# Editing a nanobody against the response regulator inhibitor for tor operon

Target, the response regulator inhibitor for tor operon from Enterobacteriaceae: METMSTKQGRVNNDQLVDMKFITADSGMGDKWFYRLMSEGRFPRPIKLGRLSRWLAKDYYAWKDAQISNSAEEFEKRQREAFKRAEAKRSKHQKHVVGVA

Starting nanobody, numbered sequentially along the chain: QVQLVESGGGMVQPGGSLRLSCAASGFTDEYYEMSWVRRAPGKGPEWVSTIDNFFGDTDYADSVKGRFTISRDNAKNTLYLQMNSLKPEDTALYYCAKREFGYDDSFEYWGQGTQVTVSS

The predicted pose of the binder on its target:
Amino acid sequence: METMSTKQGRVNNDQLVDMKFITADSGMGDKWFYRLMSEGRFPRPIKLGRLSRWLAKDYYAWKDAQISNSAEEFEKRQREAFKRAEAKRSKHQKHVVGVA
Amino acid sequence: QVQLVESGGGMVQPGGSLRLSCAASGFTDEYYEMSWVRRAPGKGPEWVSTIDNFFGDTDYADSVKGRFTISRDNAKNTLYLQMNSLKPEDTALYYCAKREFGYDDSFEYWGQGTQVTVSS
């Protein structure tokens, strides 16, 4: 049995993968990736004759960036929500206590 | 449902030109790849050229590079193949084919074909 870590469980970086692999590996549907590609947020494939393929390394670089960005964005949103709550409380208390 | 209708075939002399058209309708996939595939007498299918409607990327078989140009008209949902400098070996039944963008599978939909005959 292979024990898979995030990076050790991956196919070789020089392998080519298709949308079936990408959707299976990511758990996202193909329409999600089409949207990301249209927005420049997912790498474009290589045209190889009649086929379009992605380099596994480009897919995994994208995946790693999403994991990192998601954690950062969650923490950022929590910090911003906390700051907004503090600002509201400070404004309200100034009004209520009549600080001139 | 999905329909692919080829036209523009005919008989031409060597060195001549033809422009094939493939009228497409009934697609449910937003993004797809379309190809020209040809079948010469006594031979199996040979891929000729492909274009996608996502990036507009193209590729060609070596046997037709520099002579054939694939293109699309998005507004008309029509695929074209401009064939220049035609040779007798280009004689074949030319098919238009379609599949969803990015998949490794065989083409899902095919037209009935249009005959191109290059002879003196």
């Amino acid at each position: 049995m292979e024990t898979m870590s995030t990076k050790q469980g991956r196919v070789n970086n020089d392998q080519l993968v298709d949308m079936k692999f990408i959707t299976a590996d990511s758990g996202m549907g193909d329409k999600w990736f089409y949207r990301l590609m249209s927005e420049g947020r997912f790498p474009r494939p290589i045209k190889l004759g009649r086929l379009s393929r992605w380099l596994a390394k480009d897919y995994y670089a994208w995946k790693d960036a999403q994991i990192s960005n998601s954690a950062e964005e969650f923490e950022k949103r929590q910090r911003e929500a906390f700051k907004r709550a503090e600002a509201k409380r400070s404004k309200h208390q100034k009004h209520v206590v009549g600080v001139a | 449902q999905v329909q692919l209708v080829e036209s523009g075939g005919g008989m031409v002399q060597p060195g001549g030109s033809l422009r094939l058209s493939c009228a497409a309708s009934g697609f449910t996939d937003e993004y797809y790849e379309m190809s020209w595939v040809r079948r010469a007498p006594g031979k199996g299918p040979e891929w000729v050229s492909t274009i996608d409607n996502f990036f507009g990327d193209t590729d060609y078989a070596d046997s037709v590079k520099g002579r054939f140009t694939i293109s699309r008209d998005n507004a008309k949902n029509t695929l074209y193949l401009q064939m220049n400098s035609l040779k007798p070996e280009d004689t074949a039944l030319y098919y238009c084919a379609k599949r969803e963008f990015g998949y490794d599978d065989s083409f899902e939909y095919w037209g009935q074909g249009t005959q191109v005959t290059v002879s003196s």

All structures and binding outcomes here came from computation, not measurement.

## Y31H + G102K

In the predictions, Y31H + G102K appeared to compromise binding severely relative to the starting design, the first baseline. Binder Y31 in CDR1 had rested against target Y34, and G102 in CDR3 had formed a backbone-to-backbone hydrogen bond with target M19. The variant could not be placed reliably. Such a close backbone approach may have left no room for lysine, although either edit could have been responsible.

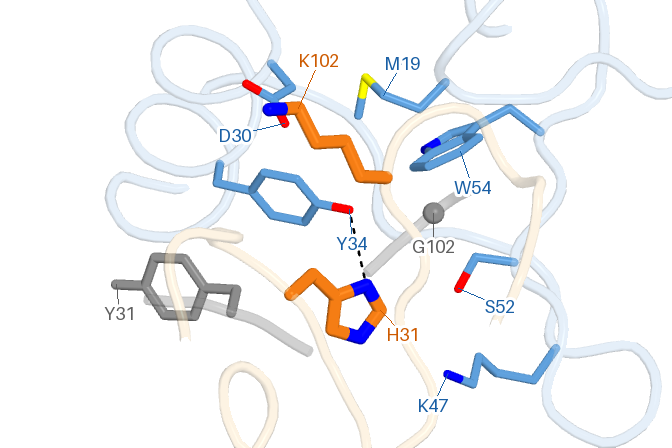
Y31H + G102K near target M19 and Y34, with old side chains gray, new ones orange and target residues blue. Here and below, any dashes link polar atoms that lie close in one sampled model; the discussion ignores those that don't recur across predictions.

## F55L + F107Y

With F55L + F107Y installed, the nanobody was predicted to be an inferior binder. Its F55 in CDR2 had lain against target M37, R44 and P45, and F107 in CDR3 against target R50. No dependable pose emerged. Leucine may have covered the first patch less fully than a ring, but its effect was not separated from the tyrosine's.

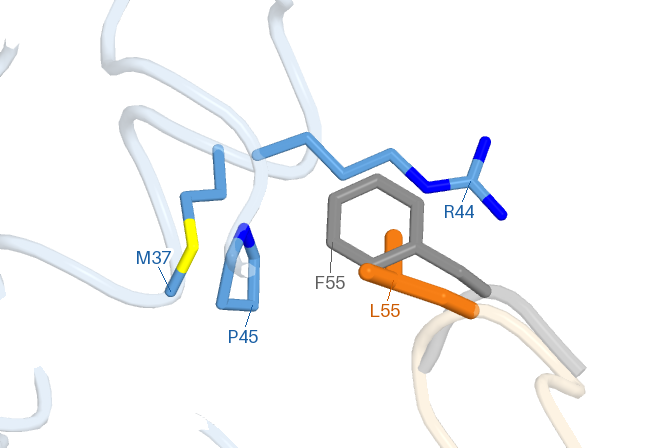
F55L beside target M37, R44 and P45.

## D52W + Y103W

Edited by D52W + Y103W, the binder was expected to bind far less strongly. D52 in CDR2 had formed a salt bridge with target K47, while Y103 in CDR3 had contacted target M19 and K20 and hydrogen-bonded to target D30. The new arrangement was uncertain. Losing a charge pair and adding two bulky rings were both plausible costs.

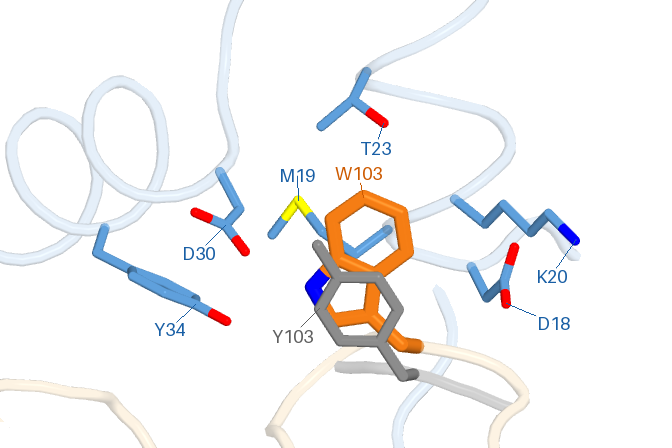
Y103W laid onto the earlier pose, near target M19, K20 and D30.

## D57L + F101I

When D57L + F101I was tried, modelled binding dropped. D57 in CDR2 had made a salt bridge with target R44, and F101 in CDR3 had nestled among target Y34, M37, P45 and S52. The variant's contacts could not be trusted, but leucine offered no charge, and branched isoleucine probably filled the ring's space poorly.

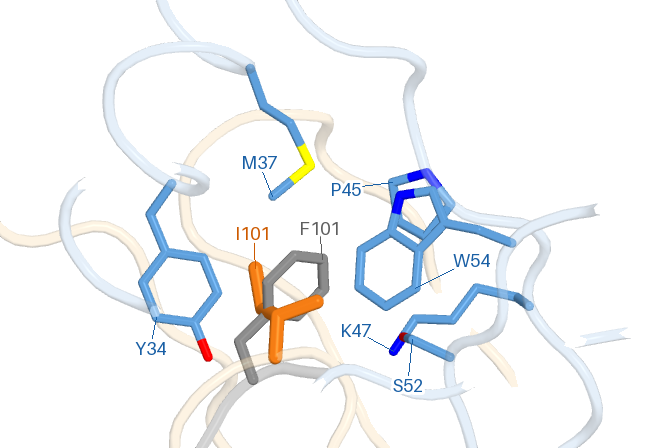
F101I among target Y34, M37, P45 and S52.

## T58E + Y103F

The T58E + Y103F variant showed stronger predicted binding than the baseline and replaced it. Binder position 58 in CDR2 only grazed target K47, before and after. F103 kept the contacts with target M19, K20 and D30 but, lacking a hydroxyl, lost the hydrogen bond to D30.

Elsewhere, binder E108 gained a salt bridge with target R50, while binder R99 lost its hydrogen bond to that residue's backbone. The new bridge or the extra negative charge near target K47 may have helped, but neither edit could be credited alone.

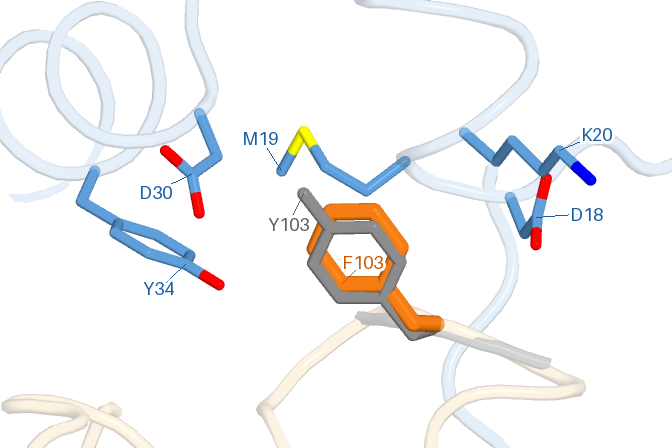
Y103F beside target M19, K20 and D30.

## E58D + G102D

The binder was altered by E58D + G102D, and its predicted grip loosened greatly. E58 had merely brushed target K47, whereas G102 had held the backbone hydrogen bond to target M19. No reliable pose was found. Both replacements of this glycine, with opposite charges, accompanied large losses, suggesting a need for its small size or flexibility, though neither was tested alone.

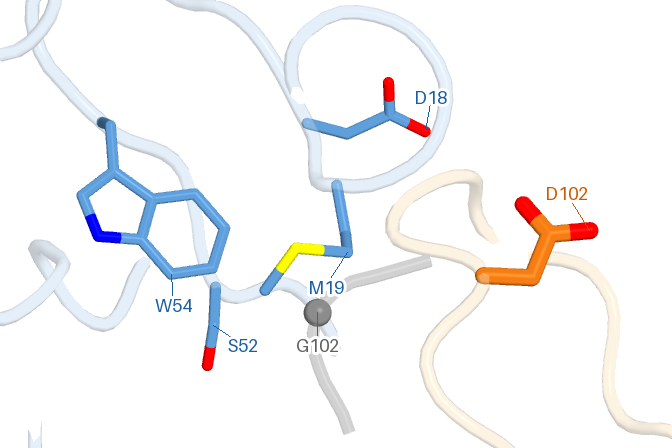
G102D laid onto the earlier pose, near target D18 and M19.

## F103Y + F107P

In the predictions, F103Y + F107P appeared to boost binding, and the variant became the baseline, retaining T58E. The restored Y103 regained its hydrogen bond to target D30. Binder F107 had by then no lasting target contact, and proline made none.

Binder E33 and R99 gained contact with target L51, and E33 also bonded to the backbone of target S52, while binder E100 lost its hydrogen bond to target Y34. Proline may have stiffened CDR3 usefully, but the returning hydroxyl could also have explained the gain.

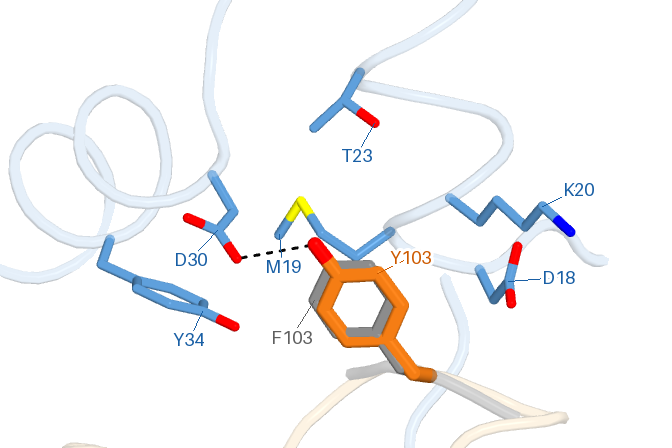
F103Y beside target M19, K20 and D30.

## D52Y + E108M

With D52Y + E108M installed, the nanobody was computed to be a far inferior binder. Its D52 and E108, the latter in CDR3, had formed salt bridges with target K47 and R50 respectively. The variant had no trustworthy placement. Two neutral replacements presumably deprived this basic stretch of its partners.

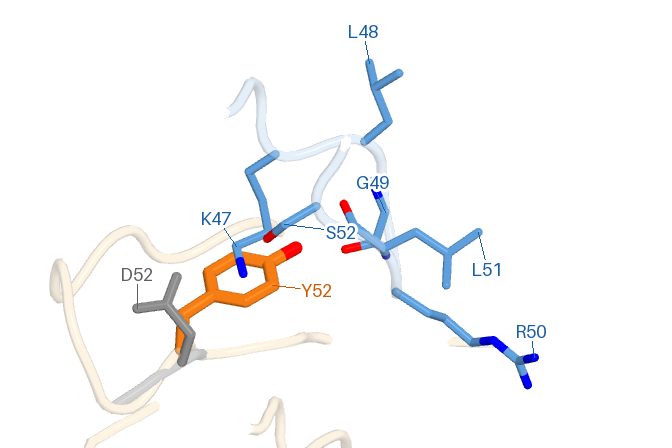
D52Y laid onto the earlier pose, near target K47 and R50.

## F54V + D105H

Edited by F54V + D105H, the binder was predicted to bind much less strongly. F54 in CDR2 had covered target Y34, M37 and S38, whereas valine scarcely reached M37. D105 in CDR3 had made a salt bridge with target K20, and histidine found no stable contact. New interactions, including a bridge from binder E30 to target R35, apparently did not compensate.

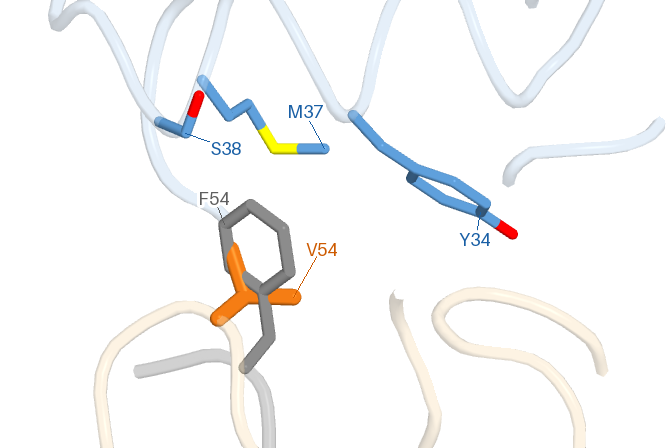
F54V beside target Y34, M37 and S38.

## D57Q + E108H

When D57Q + E108H was tried, modelled binding fell sharply. Binder Q57 still lay against target K47 but lacked the salt bridge to target R44, and H108 lost the bridge to target R50. Binder E33 also lost contact with target L51 and the S52 backbone. Polarity alone seemed a poor substitute for negative charge opposite these arginines.

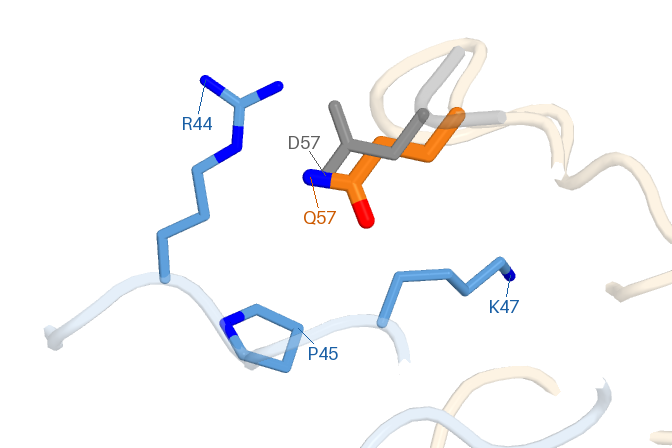
D57Q beside target R44, P45 and K47.

## D52N + D104E

The D52N + D104E variant showed far weaker predicted binding than the baseline. Binder D52 had paired with target K47, while D104 in CDR3 had bridged to target R53 and hydrogen-bonded through its backbone to target D18. The new pose was unresolved. Both edits looked conservative, yet one removed a charge and the other lengthened a side chain, and either might have upset these pairings.

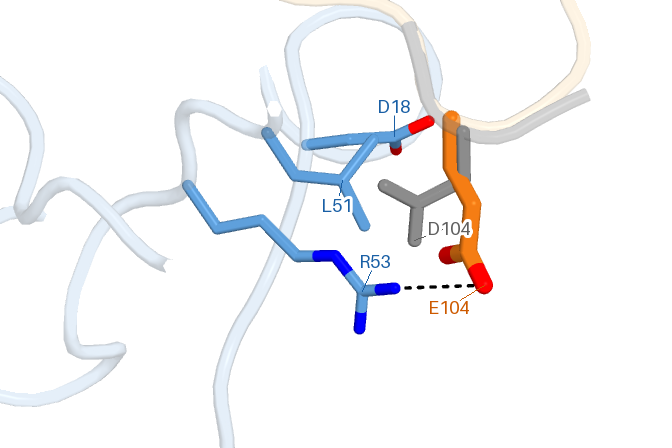
D104E beside target D18, L51 and R53.

## F54L + F101Y

The binder was altered by F54L + F101Y, and its computed grip loosened greatly. Binder L54 retained target M37 and S38 but lost Y34. Binder Y101 kept target Y34 and P45 and gained M37, but lost S52 and W54. Binder E33 and D59 also lost hydrogen bonds to the target backbone. Leucine may have been too small, or the added hydroxyl may have displaced the ring at 101.

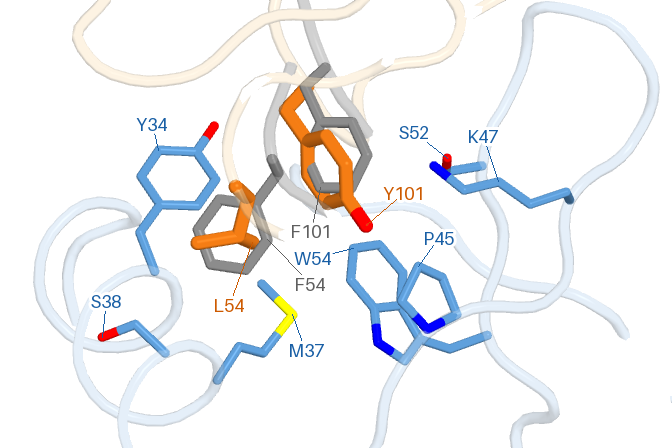
F54L + F101Y among target Y34, M37, S38, P45 and S52.

## E33W + D104E

In the predictions, E33W + D104E appeared to compromise binding severely. E33 in CDR1 had bridged to target K47, touched L51 and hydrogen-bonded to both the side chain and backbone of S52. Binder D104 had paired with target R53. No credible pose remained. Tryptophan was unlikely to reproduce that polar network, although D104E, present in another large loss, may have contributed.

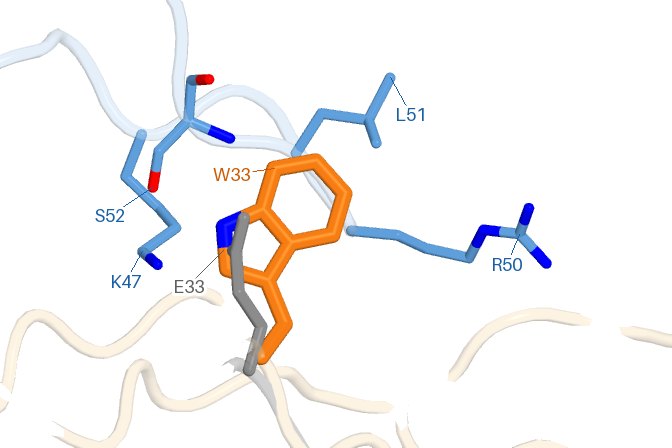
E33W laid onto the earlier pose, near target K47, L51 and S52.

## D59Q + D104S

With D59Q + D104S installed, the nanobody was modelled as a much poorer binder. In CDR2, Q59 leaned on target K47 and lost aspartate's hydrogen bond to the backbone of target G49. Binder S104 replaced a like-charge encounter with target D18 by an extra hydrogen bond, but gave up the salt bridge to target R53. The lost interactions apparently outweighed that relief.

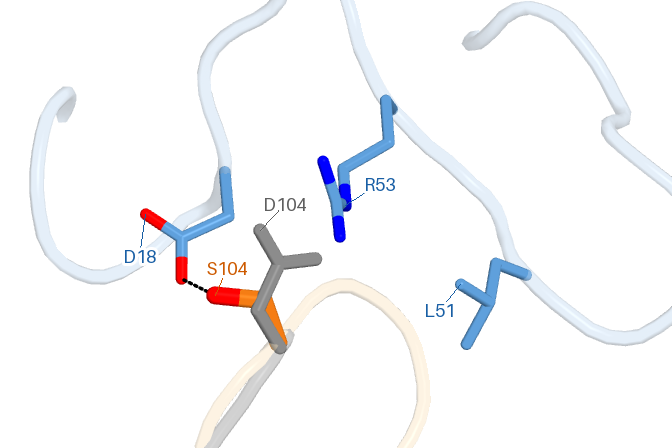
D104S beside target D18, L51 and R53.

## I51W + D57Q

Edited by I51W + D57Q, the binder was expected to bind far less strongly. I51 in CDR2 had only skimmed target K47, and tryptophan made no persistent contact. Binder Q57 again lost the bridge to target R44, and this time binder E33 also lost its bridge to target K47. New contacts, such as binder D29 with target K31, suggested a shifted, less favorable fit.

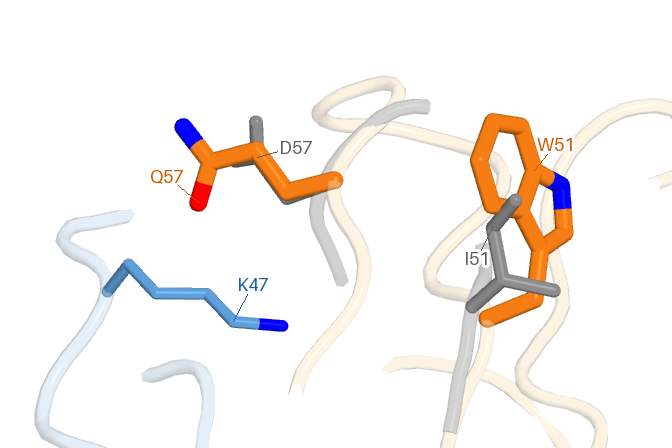
I51W + D57Q near target K47, with the old binder laid onto the new pose.

## E100R + E108D

When E100R + E108D was tried, modelled binding rose, and both edits were kept. E100 in CDR3 had sat near the like-charged target D30, and arginine turned that encounter into a salt bridge. The shorter D108 preserved the bridge to target R50, while binder R99 lost contact with target L51. The charge reversal was the likelier source of the gain, though it was not tested alone.

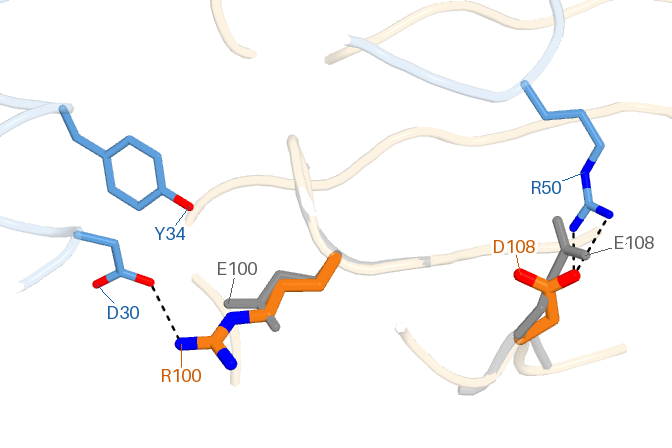
E100R + E108D beside target D30, Y34 and R50.

## The resulting design

The best design carried T58E + E100R + F107P + E108D and was predicted to bind far better than the start.

Its sequence: QVQLVESGGGMVQPGGSLRLSCAASGFTDEYYEMSWVRRAPGKGPEWVSTIDNFFGDEDYADSVKGRFTISRDNAKNTLYLQMNSLKPEDTALYYCAKRRFGYDDSPDYWGQGTQVTVSS

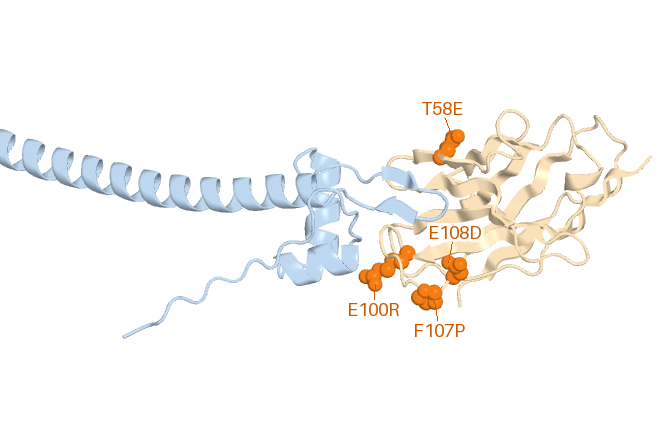
The whole complex, with the target pale blue, the binder pale orange and side chains that differ from the start as orange spheres.

## What this target wanted from a binder

The predictions favored matched charges. Binder acids faced the target's basic residues: E33 and D52 paired with K47, D57 with R44, D104 with R53, D105 with K20, and either acid at 108 with R50. Binder D59 held the backbone of target G49. Opposite the acidic target D30, the favored design placed arginine at 100.

They also favored binder phenylalanines at 54, 55 and 101 over the patch around target Y34, M37 and P45, glycine at 102 against the backbone of target M19, and tyrosine or phenylalanine at 103. Binder positions 58 and 107, with little direct contact, accepted glutamate and proline.

Because edits came in pairs, these preferences remained inferences. The predictions argued against neutralizing the bridging acids, shrinking the contacting rings, giving position 102 a charged side chain, or putting bulky aromatics at 33 and 52.